Designing a minibinder for a bacterial HTH asnC-type domain-containing protein

Our target is a bacterial HTH asnC-type domain-containing protein, with this sequence: MSNFTVTATDKKLLDLLATDAKLTHDQLAAMLGVAETEVSERIAALEAEGIIKGYQAVIDWEAIDANKATALIQLKVTPEPDQGFDKLAHRIMQFEEVEGVYLMSGGYDLTVIIQGQSMRDIALFVARRLSTLEGVQGTGTHFILSRYKDRNVIYHDEAQKETRSNVFYD

The minibinder starts out as: DDDDDEFEINEEMEDIIEEFVDMALRHYEEDRAPVSFEIEFRDDGGVRFRLHAYDDDGDDREYRVEVN

Here is the predicted structure of the unmutated complex.
């Protein structure tokens, strides 16, 4: 455990899982040219080491519920002498509304991604919960009006538009 | 232990925030223009609100409210 190494085969395994996590261990074994037990052991090890953080479905929520909103929030922050931005980032991570927190290399210090039931809920959350945090000098809120591609998943293409046109809502 | 950077919002400020947000969303609905907003708590205890409502050409119509 203390000398864990990620092999070239592990990297290929991870690439396959990143593309299609529903591949079975016997399918992965066949594709990698290794024993199924080796695949099972490596996946378990990668999970235990925290290299595989988890598994999630990628869902196009706009296709289902147009009222849900997402916003990108830019924060200007006064860093703490000992911890820089880490203390504030960890506090922001605790909010259920927060989907992502990033330390930025630009004019803003942190970028926060927030989901809400509406744009109004997000705006009030920013004003009440984020803008008032210790060390936050100011916030800038930008609503995501359309998601075209996000983390290598295409949300808005010609085939997707045709499929959505055929869906009937009650 | 002096944590002077904390700012708490009273009910009067919450009402102002809600009116500001309602105005911004109304611009989005009526003009079909993208909107964004900024909230800045100043060192003097005041608060600045900026609304950016962009027209069809991408030009920014800025509305500013300052509360002391």
């Amino acid at each position: 455990m203390s000398n864990f190494t990620v092999t070239a085969t592990d990297k290929k395994l991870l690439d396959l899982l990143a593309t299609d996590a529903k591949l079975t261990h016997d399918q992965l074994a066949a594709m990698l040219g290794v024993a199924e037990t080796e695949v099972s052991e490596r996946i378990a090890a990668l999970e235990a080491e925290g290299i595989i953080k988890g598994y999630q479905a990628v869902i196009d929520w706009e296709a289902i519920d147009a009222n849900k909103a997402t916003a990108l929030i830019q924060l200007k922050v006064t860093p703490e002498p000992d911890q820089g931005f880490d203390k504030l980032a960890h506090r922001i991570m605790q909010f259920e509304e927060v989907e992502g927190v990033y330390l930025m290399s630009g004019g803003y210090d942190l970028t926060v991604i927030i989901q809400g039931q509406s744009m109004r809920d997000i705006a009030l959350f920013v004003a009440r919960r984020l803008s008032t945090l210790e060390g936050v000098q100011g916030t800038g809120t930008h609503f995501i009006l359309s998601r075209y591609k996000d983390r290598n998943v295409i949300y808005h293409d010609e085939a997707q538009k045709e499929t959505r046109s055929n869906v009937f809502y009650d | 232990d002096d944590d002077d950077d904390e700012f708490e919002i009273n009910e009067e400020m919450e009402d102002i925030i809600e009116e500001f947000v309602d105005m911004a969303l109304r611009h989005y609905e009526e003009d079909r223009a993208p909107v964004s907003f900024e909230i800045e708590f100043r060192d003097d205890g005041g608060v600045r609100f900026r609304l950016h409502a962009y027209d069809d050409d991408g030009d920014d119509r800025e509305y500013r409210v300052e509360v002391n």

Every structure and binding outcome here is a computational prediction, and none comes from an assay.

We begin with the binder edits E18→L + E38→S, which tie in silico with the starting sequence, our working design. On the binder's first helix, E18 forms salt bridges with the target's R120 and R128. Leucine trades these for a nonpolar contact with target L124. On the binder's first strand, serine only grazes target T139 and G140, as glutamate does. The pose shifts and binder F7 meets target T132, but neither edit is kept.

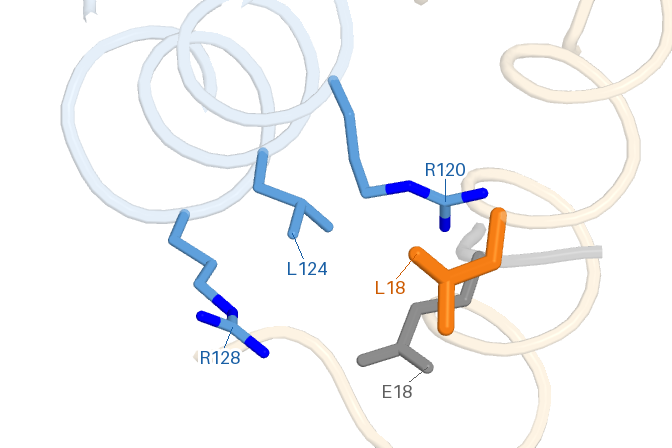
E18→L beside target R120, L124 and R128, with the old side chain gray, the new one orange and target residues blue. Here and below, any dashes link polar atoms that lie close in one sampled model; a bond that most other predictions lack is treated as absent in the text.

The next candidate, E38→Q, also performs about level. Glutamine rests against target G140, where glutamate makes only a glancing contact. Again the binder shifts, bringing its F7 against target T132, with no net advantage.

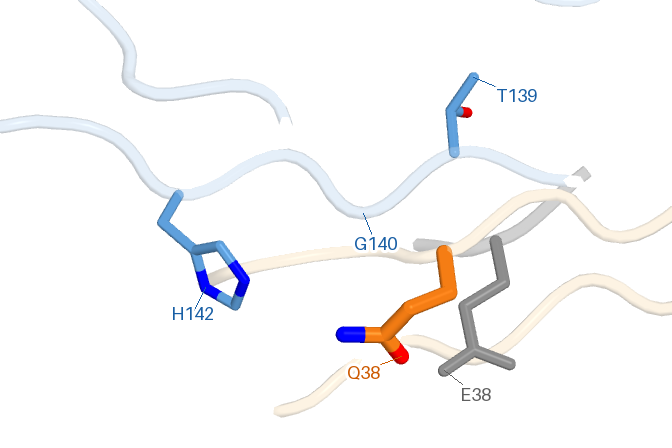
E38→Q with target T139, G140 and H142.

With L25→V + V35→Y, the computed performance is essentially unchanged. On the helix, the shorter valine holds on to target R120 but gives up M119. On the strand, tyrosine reaches target F143, which V35 does not. Binder V21 also picks up target L124, while binder E18 loses its bridge to R120. These gains and losses may simply cancel.

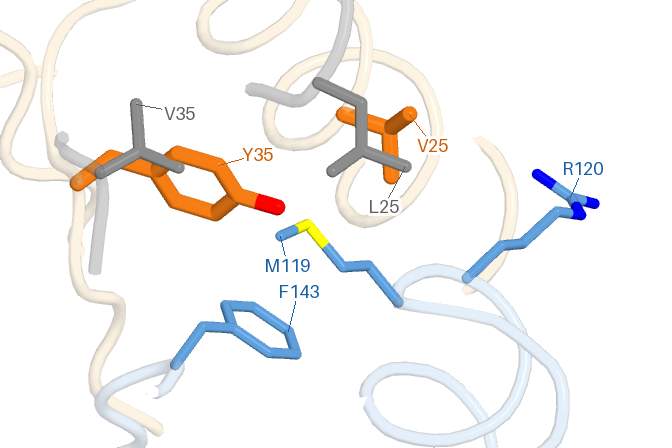
L25→V + V35→Y with target M119, R120 and F143.

F7→M + A53→V matches the working design. Position 7 lies in the binder's opening loop and position 53 on its second strand. Neither has a lasting contact with the target before or after, which may be why so little happens.

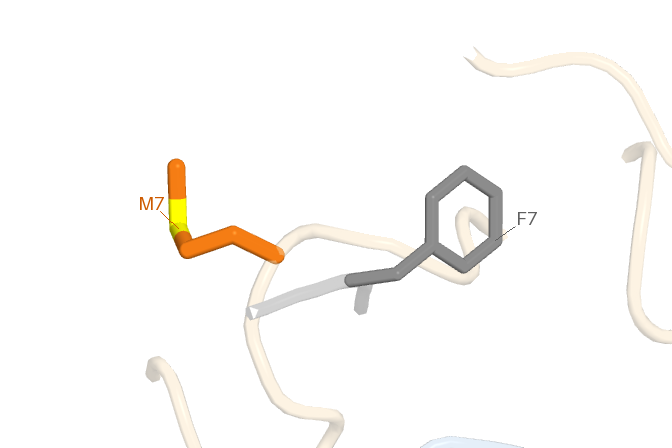
F7→M, with the old binder overlaid on the new pose and no target residue near enough to draw.

Now consider D22→Y, which comes out even. Aspartate on the helix pairs with target R120, while tyrosine finds no consistent partner. Elsewhere, binder I9 settles against target A127 and R128. Either the salt bridge is dispensable or that new packing makes up for it.

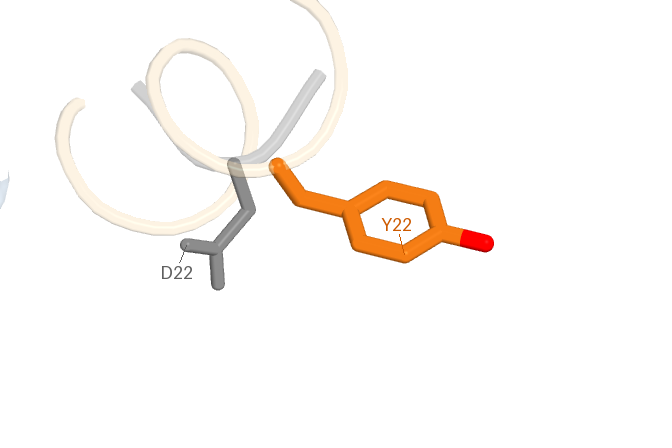
D22→Y, with the old binder overlaid on the new pose and no target residue in drawing range.

F41→V neither outperforms nor underperforms in silico. This strand position loses the ring's contact with target S131 but keeps its backbone hydrogen bond to Q137. Binder I39 takes up S131, and binder F7 meets target T132. The aromatic ring appears to be replaceable.

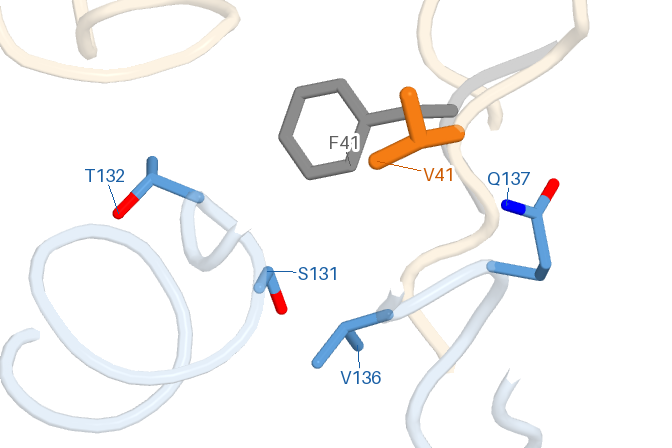
F41→V with target S131, T132, V136 and Q137.

The candidate F7→S + F37→M is on a par with the working design. Loop position 7 stays disengaged. On the strand, methionine reproduces the phenylalanine's contacts with target A123, T141 and F143, and the backbone bond to T141 survives, though binder E18 lets go of target R120. A flexible hydrophobic side chain can apparently stand in for the ring.

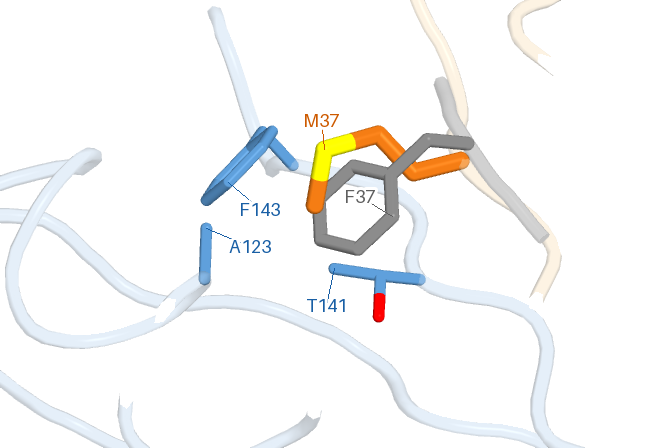
F37→M with target A123, T141 and F143.

D5→F makes no appreciable difference in silico. The loop aspartate has no regular partner, and phenylalanine merely brushes target R91. Binder F7 gains target T132 and L133, and binder V21 gains L124, so extra contacts alone need not improve a prediction.

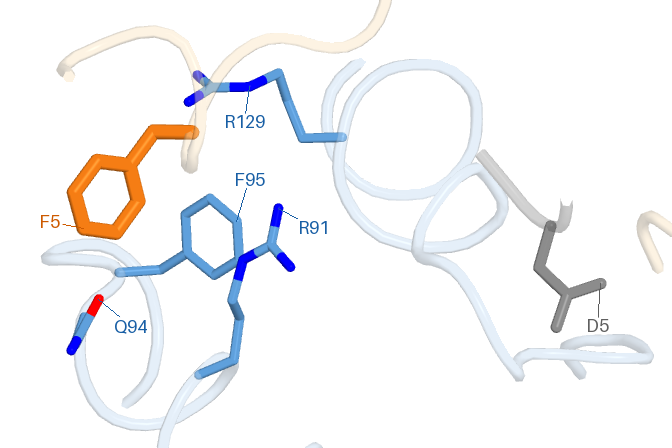
D5→F with target R91, Q94, F95 and R129, the old binder overlaid on the new pose.

For D3→E + D22→E, the outcome is again a tie, although the binder cannot be placed reliably. Beforehand, D3 in the loop is free of the target and D22 bridges to target R120. Both edits lengthen an acidic side chain, but with the pose uncertain we cannot say whether that bridge survives.

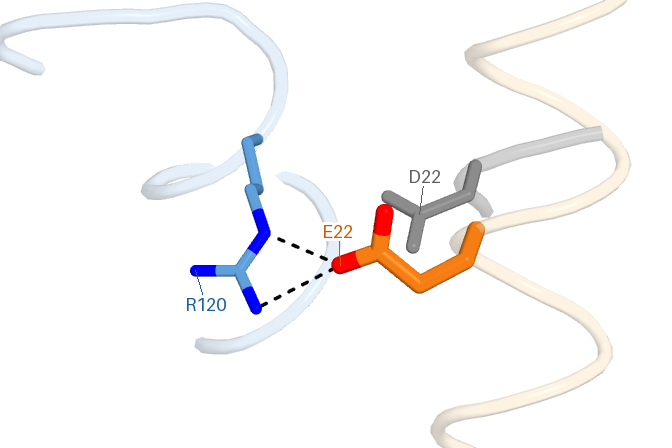
D22→E with target R120.

F37→D + I39→V underperforms in silico. In the working design, these strand residues cover target A123, A127, T141 and F143, and their backbones pair with T141 and T139. The candidate has no trustworthy pose to compare. Putting a charge into a largely nonpolar patch is a plausible cause, given that methionine is tolerated at 37, but the smaller valine may contribute too. We keep the starting sequence.

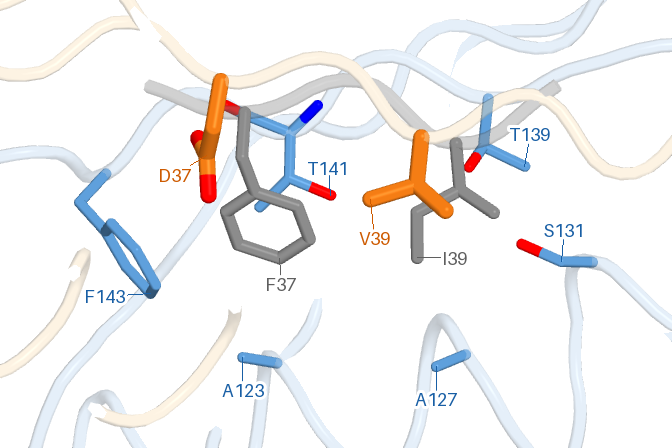
F37→D + I39→V overlaid on the earlier design's pose, with target A123, A127, S131, T139, T141 and F143.

Next is E18→F + F41→Y, which holds level. Like leucine, phenylalanine at 18 exchanges the arginine salt bridges for contact with target L124. Tyrosine at 41 keeps the backbone pairing with target Q137, lies against S131 and Q137, and adds a hydrogen bond to the S131 backbone. Together these bring no clear benefit.

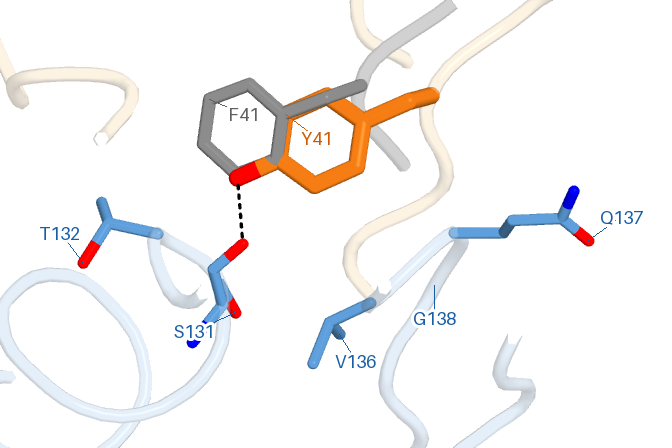
F41→Y with target S131, T132, V136, Q137 and G138.

E14→R + E40→Q performs much like the working design. On the helix, a salt bridge to target R128 becomes a close approach of positive charges, while strand position 40 still just skims target Q137 and G138. We might expect a penalty. However, the pose shifts, adding contacts from binder F7 to target T132 and from binder I39 to S131, which may compensate.

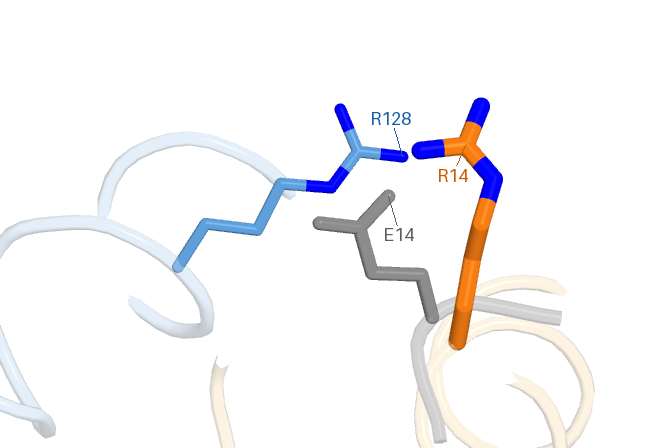
E14→R with target R128.

D4→N + F41→K outperforms in silico and becomes the working design. Where phenylalanine leans on target S131, lysine hydrogen-bonds to the backbone of S131, L133 and V136, and the strand pairing with Q137 remains. Its ammonium group suits the carbonyl oxygens exposed where a helix runs into a loop. Position 4, previously free, only brushes target E134. Binder F7, I9 and I39 also gain target T132, A127 and S131, respectively. Lysine offers an attractive explanation, but neither edit is tested alone.

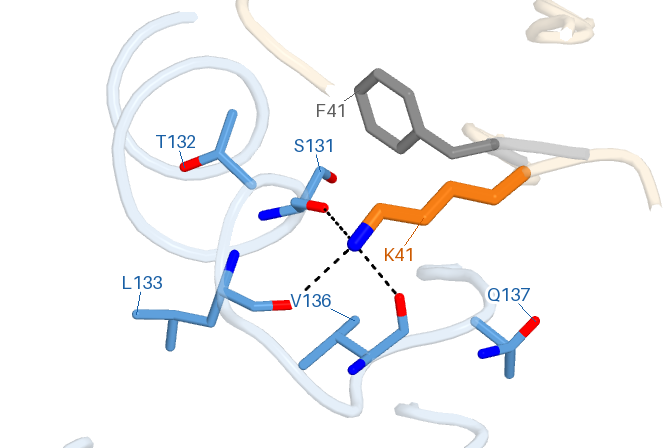
F41→K with target S131, T132, L133, V136 and Q137.

Built on that design, I9→W + I39→Y underperforms in silico and is dropped. In the loop, tryptophan retains target A127, R128 and T132 and adds a hydrogen bond to the A127 backbone. On the strand, tyrosine keeps target S131 and the pairing with T139 but loses A127. Binder E6 and E18 gain salt bridges to target R91 and R128, and binder F7 gains a backbone bond to T132. The contacts don't readily explain the decline, though the bulky rings may fit less comfortably around A127.

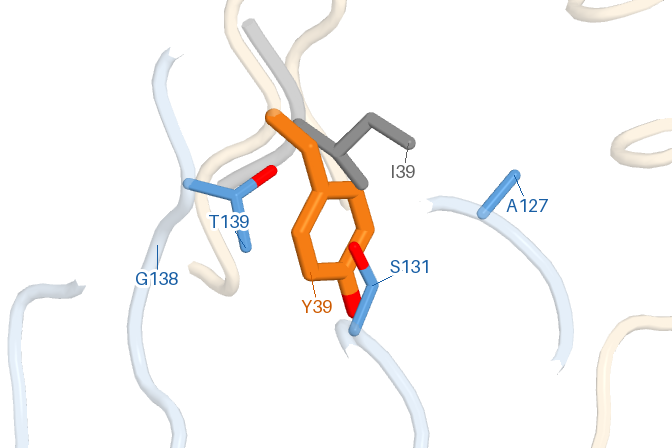
I39→Y with target A127, S131, G138 and T139.

I9→M + E18→D draws even with the working design. Methionine keeps target T132 but leaves A127 and R128. Aspartate preserves the bridge to target R120 while losing glutamate's contact with L124. The prediction tolerates this thinner coverage, and the working design stands.

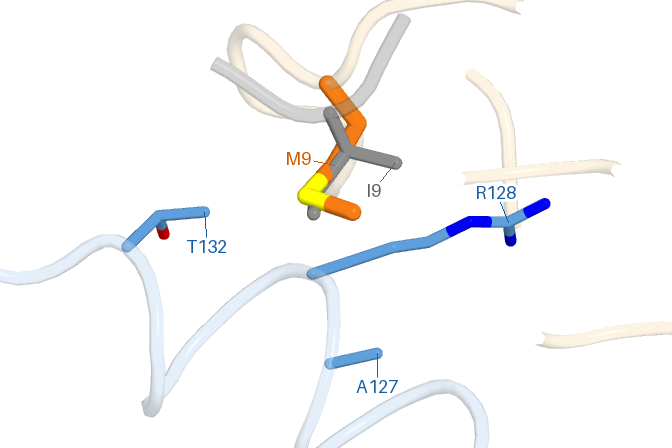
I9→M with target A127, R128 and T132.

With E6→D + F7→L, the candidate outperforms in silico, and both edits carry forward. E6 has no stable partner, whereas D6 forms a salt bridge with target R91, lies against L133 and hydrogen-bonds to the E134 backbone. L7 gives up the ring's contact with target S131, stays against T132 and pairs with its backbone. Binder D5 now meets target E134 despite their like charges, binder I9 leaves A127, and binder E18 switches from R120 to R128. Together, the edits seem to anchor the opening loop.

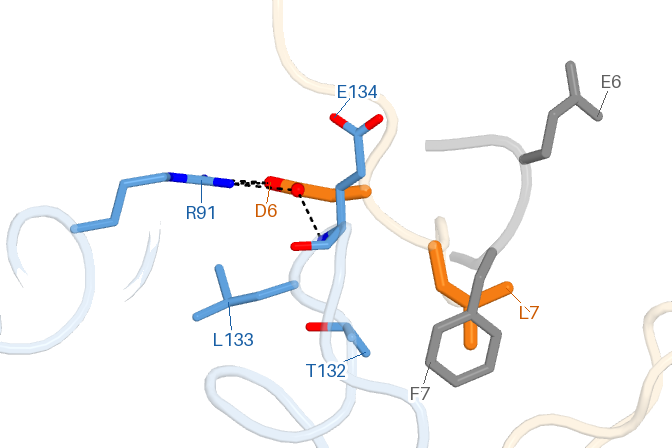
E6→D + F7→L with target R91, T132, L133 and E134, the old binder overlaid on the new pose.

E38→S + K41→D underperforms in silico by a wide margin and is discarded. Position 38 still only grazes target T139 and G140. Aspartate at 41 touches target Q137 and keeps that backbone pairing, but lysine's hydrogen bonds to L133 and V136 vanish, along with its packing against T132 and V136. Since E38→S also appears in a neutral candidate, suspicion falls on aspartate, whose negative charge would suit backbone carbonyls poorly.

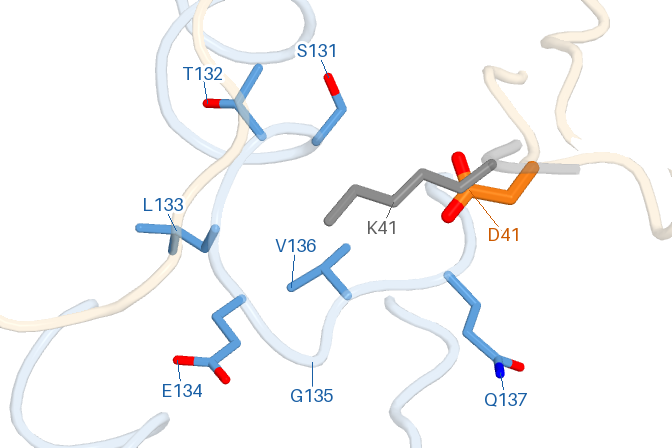
K41→D with target S131, T132, L133, E134, G135, V136 and Q137.

A24→L outperforms in silico by a large margin and joins the working design. Alanine on the helix makes no sustained contact, while leucine reaches target F143. Binder V35 now meets F143 too, and binder F37 gains target V126. This edit stands alone, so it earns the credit. It probably fills a hydrophobic gap, letting helix and strand close around the target's ring.

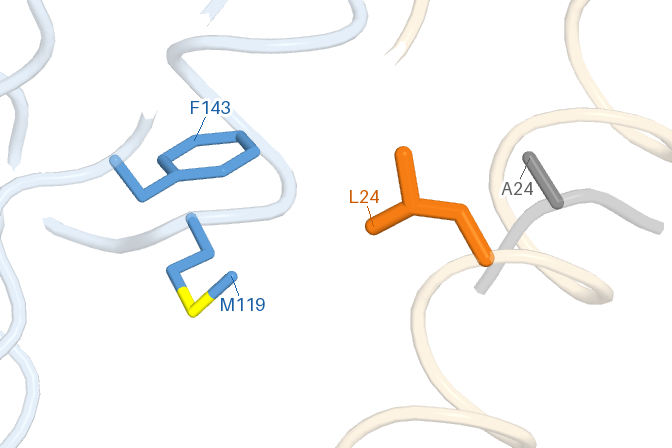
A24→L with target M119 and F143.

I9→L leaves the computed performance about where it is. Leucine rests on target R128 and T132 just as isoleucine does, so the branching of this loop side chain seems to matter little. We keep isoleucine.

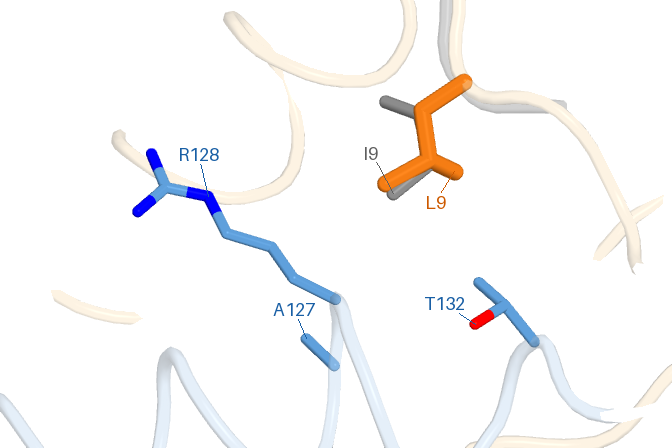
I9→L with target A127, R128 and T132.

The best design overall therefore carries D4→N + E6→D + F7→L + A24→L + F41→K. It far outperforms the start in silico, and its interface is confidently predicted. Its sequence is: DDDNDDLEINEEMEDIIEEFVDMLLRHYEEDRAPVSFEIEKRDDGGVRFRLHAYDDDGDDREYRVEVN

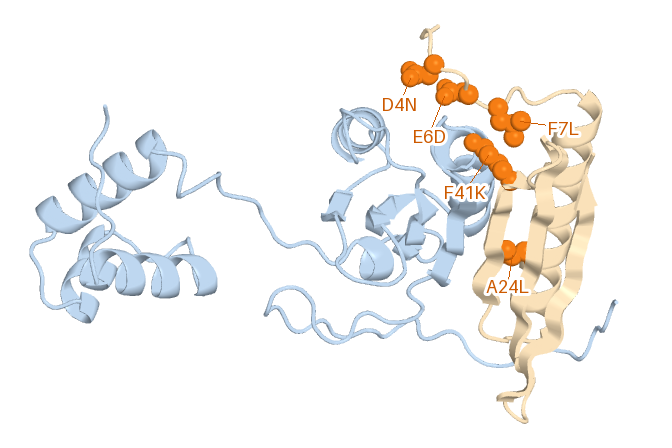
The whole final complex, with the target pale blue, the binder pale orange and side chains that differ from the start as orange spheres.

So what does this target want? The predictions favor a binder strand whose backbone at 37, 39 and 41 pairs with target T141, T139 and Q137. Beside it, they favor hydrophobic cover for target F143, A123 and A127, with leucine at binder position 24, phenylalanine or methionine at 37, and isoleucine at 39. At 41 they favor lysine, which can donate hydrogen bonds to the target's loop backbone, and in the opening loop they favor D6 with L7, engaging target R91 and T132 through E134.

The helix acids at 14, 18 and 22 complement target R120 and R128, though each appears replaceable. What to avoid is inferred from paired edits: an acid at 41, an acid at 37 with a smaller residue at 39, and bulky aromatics at 9 and 39 together.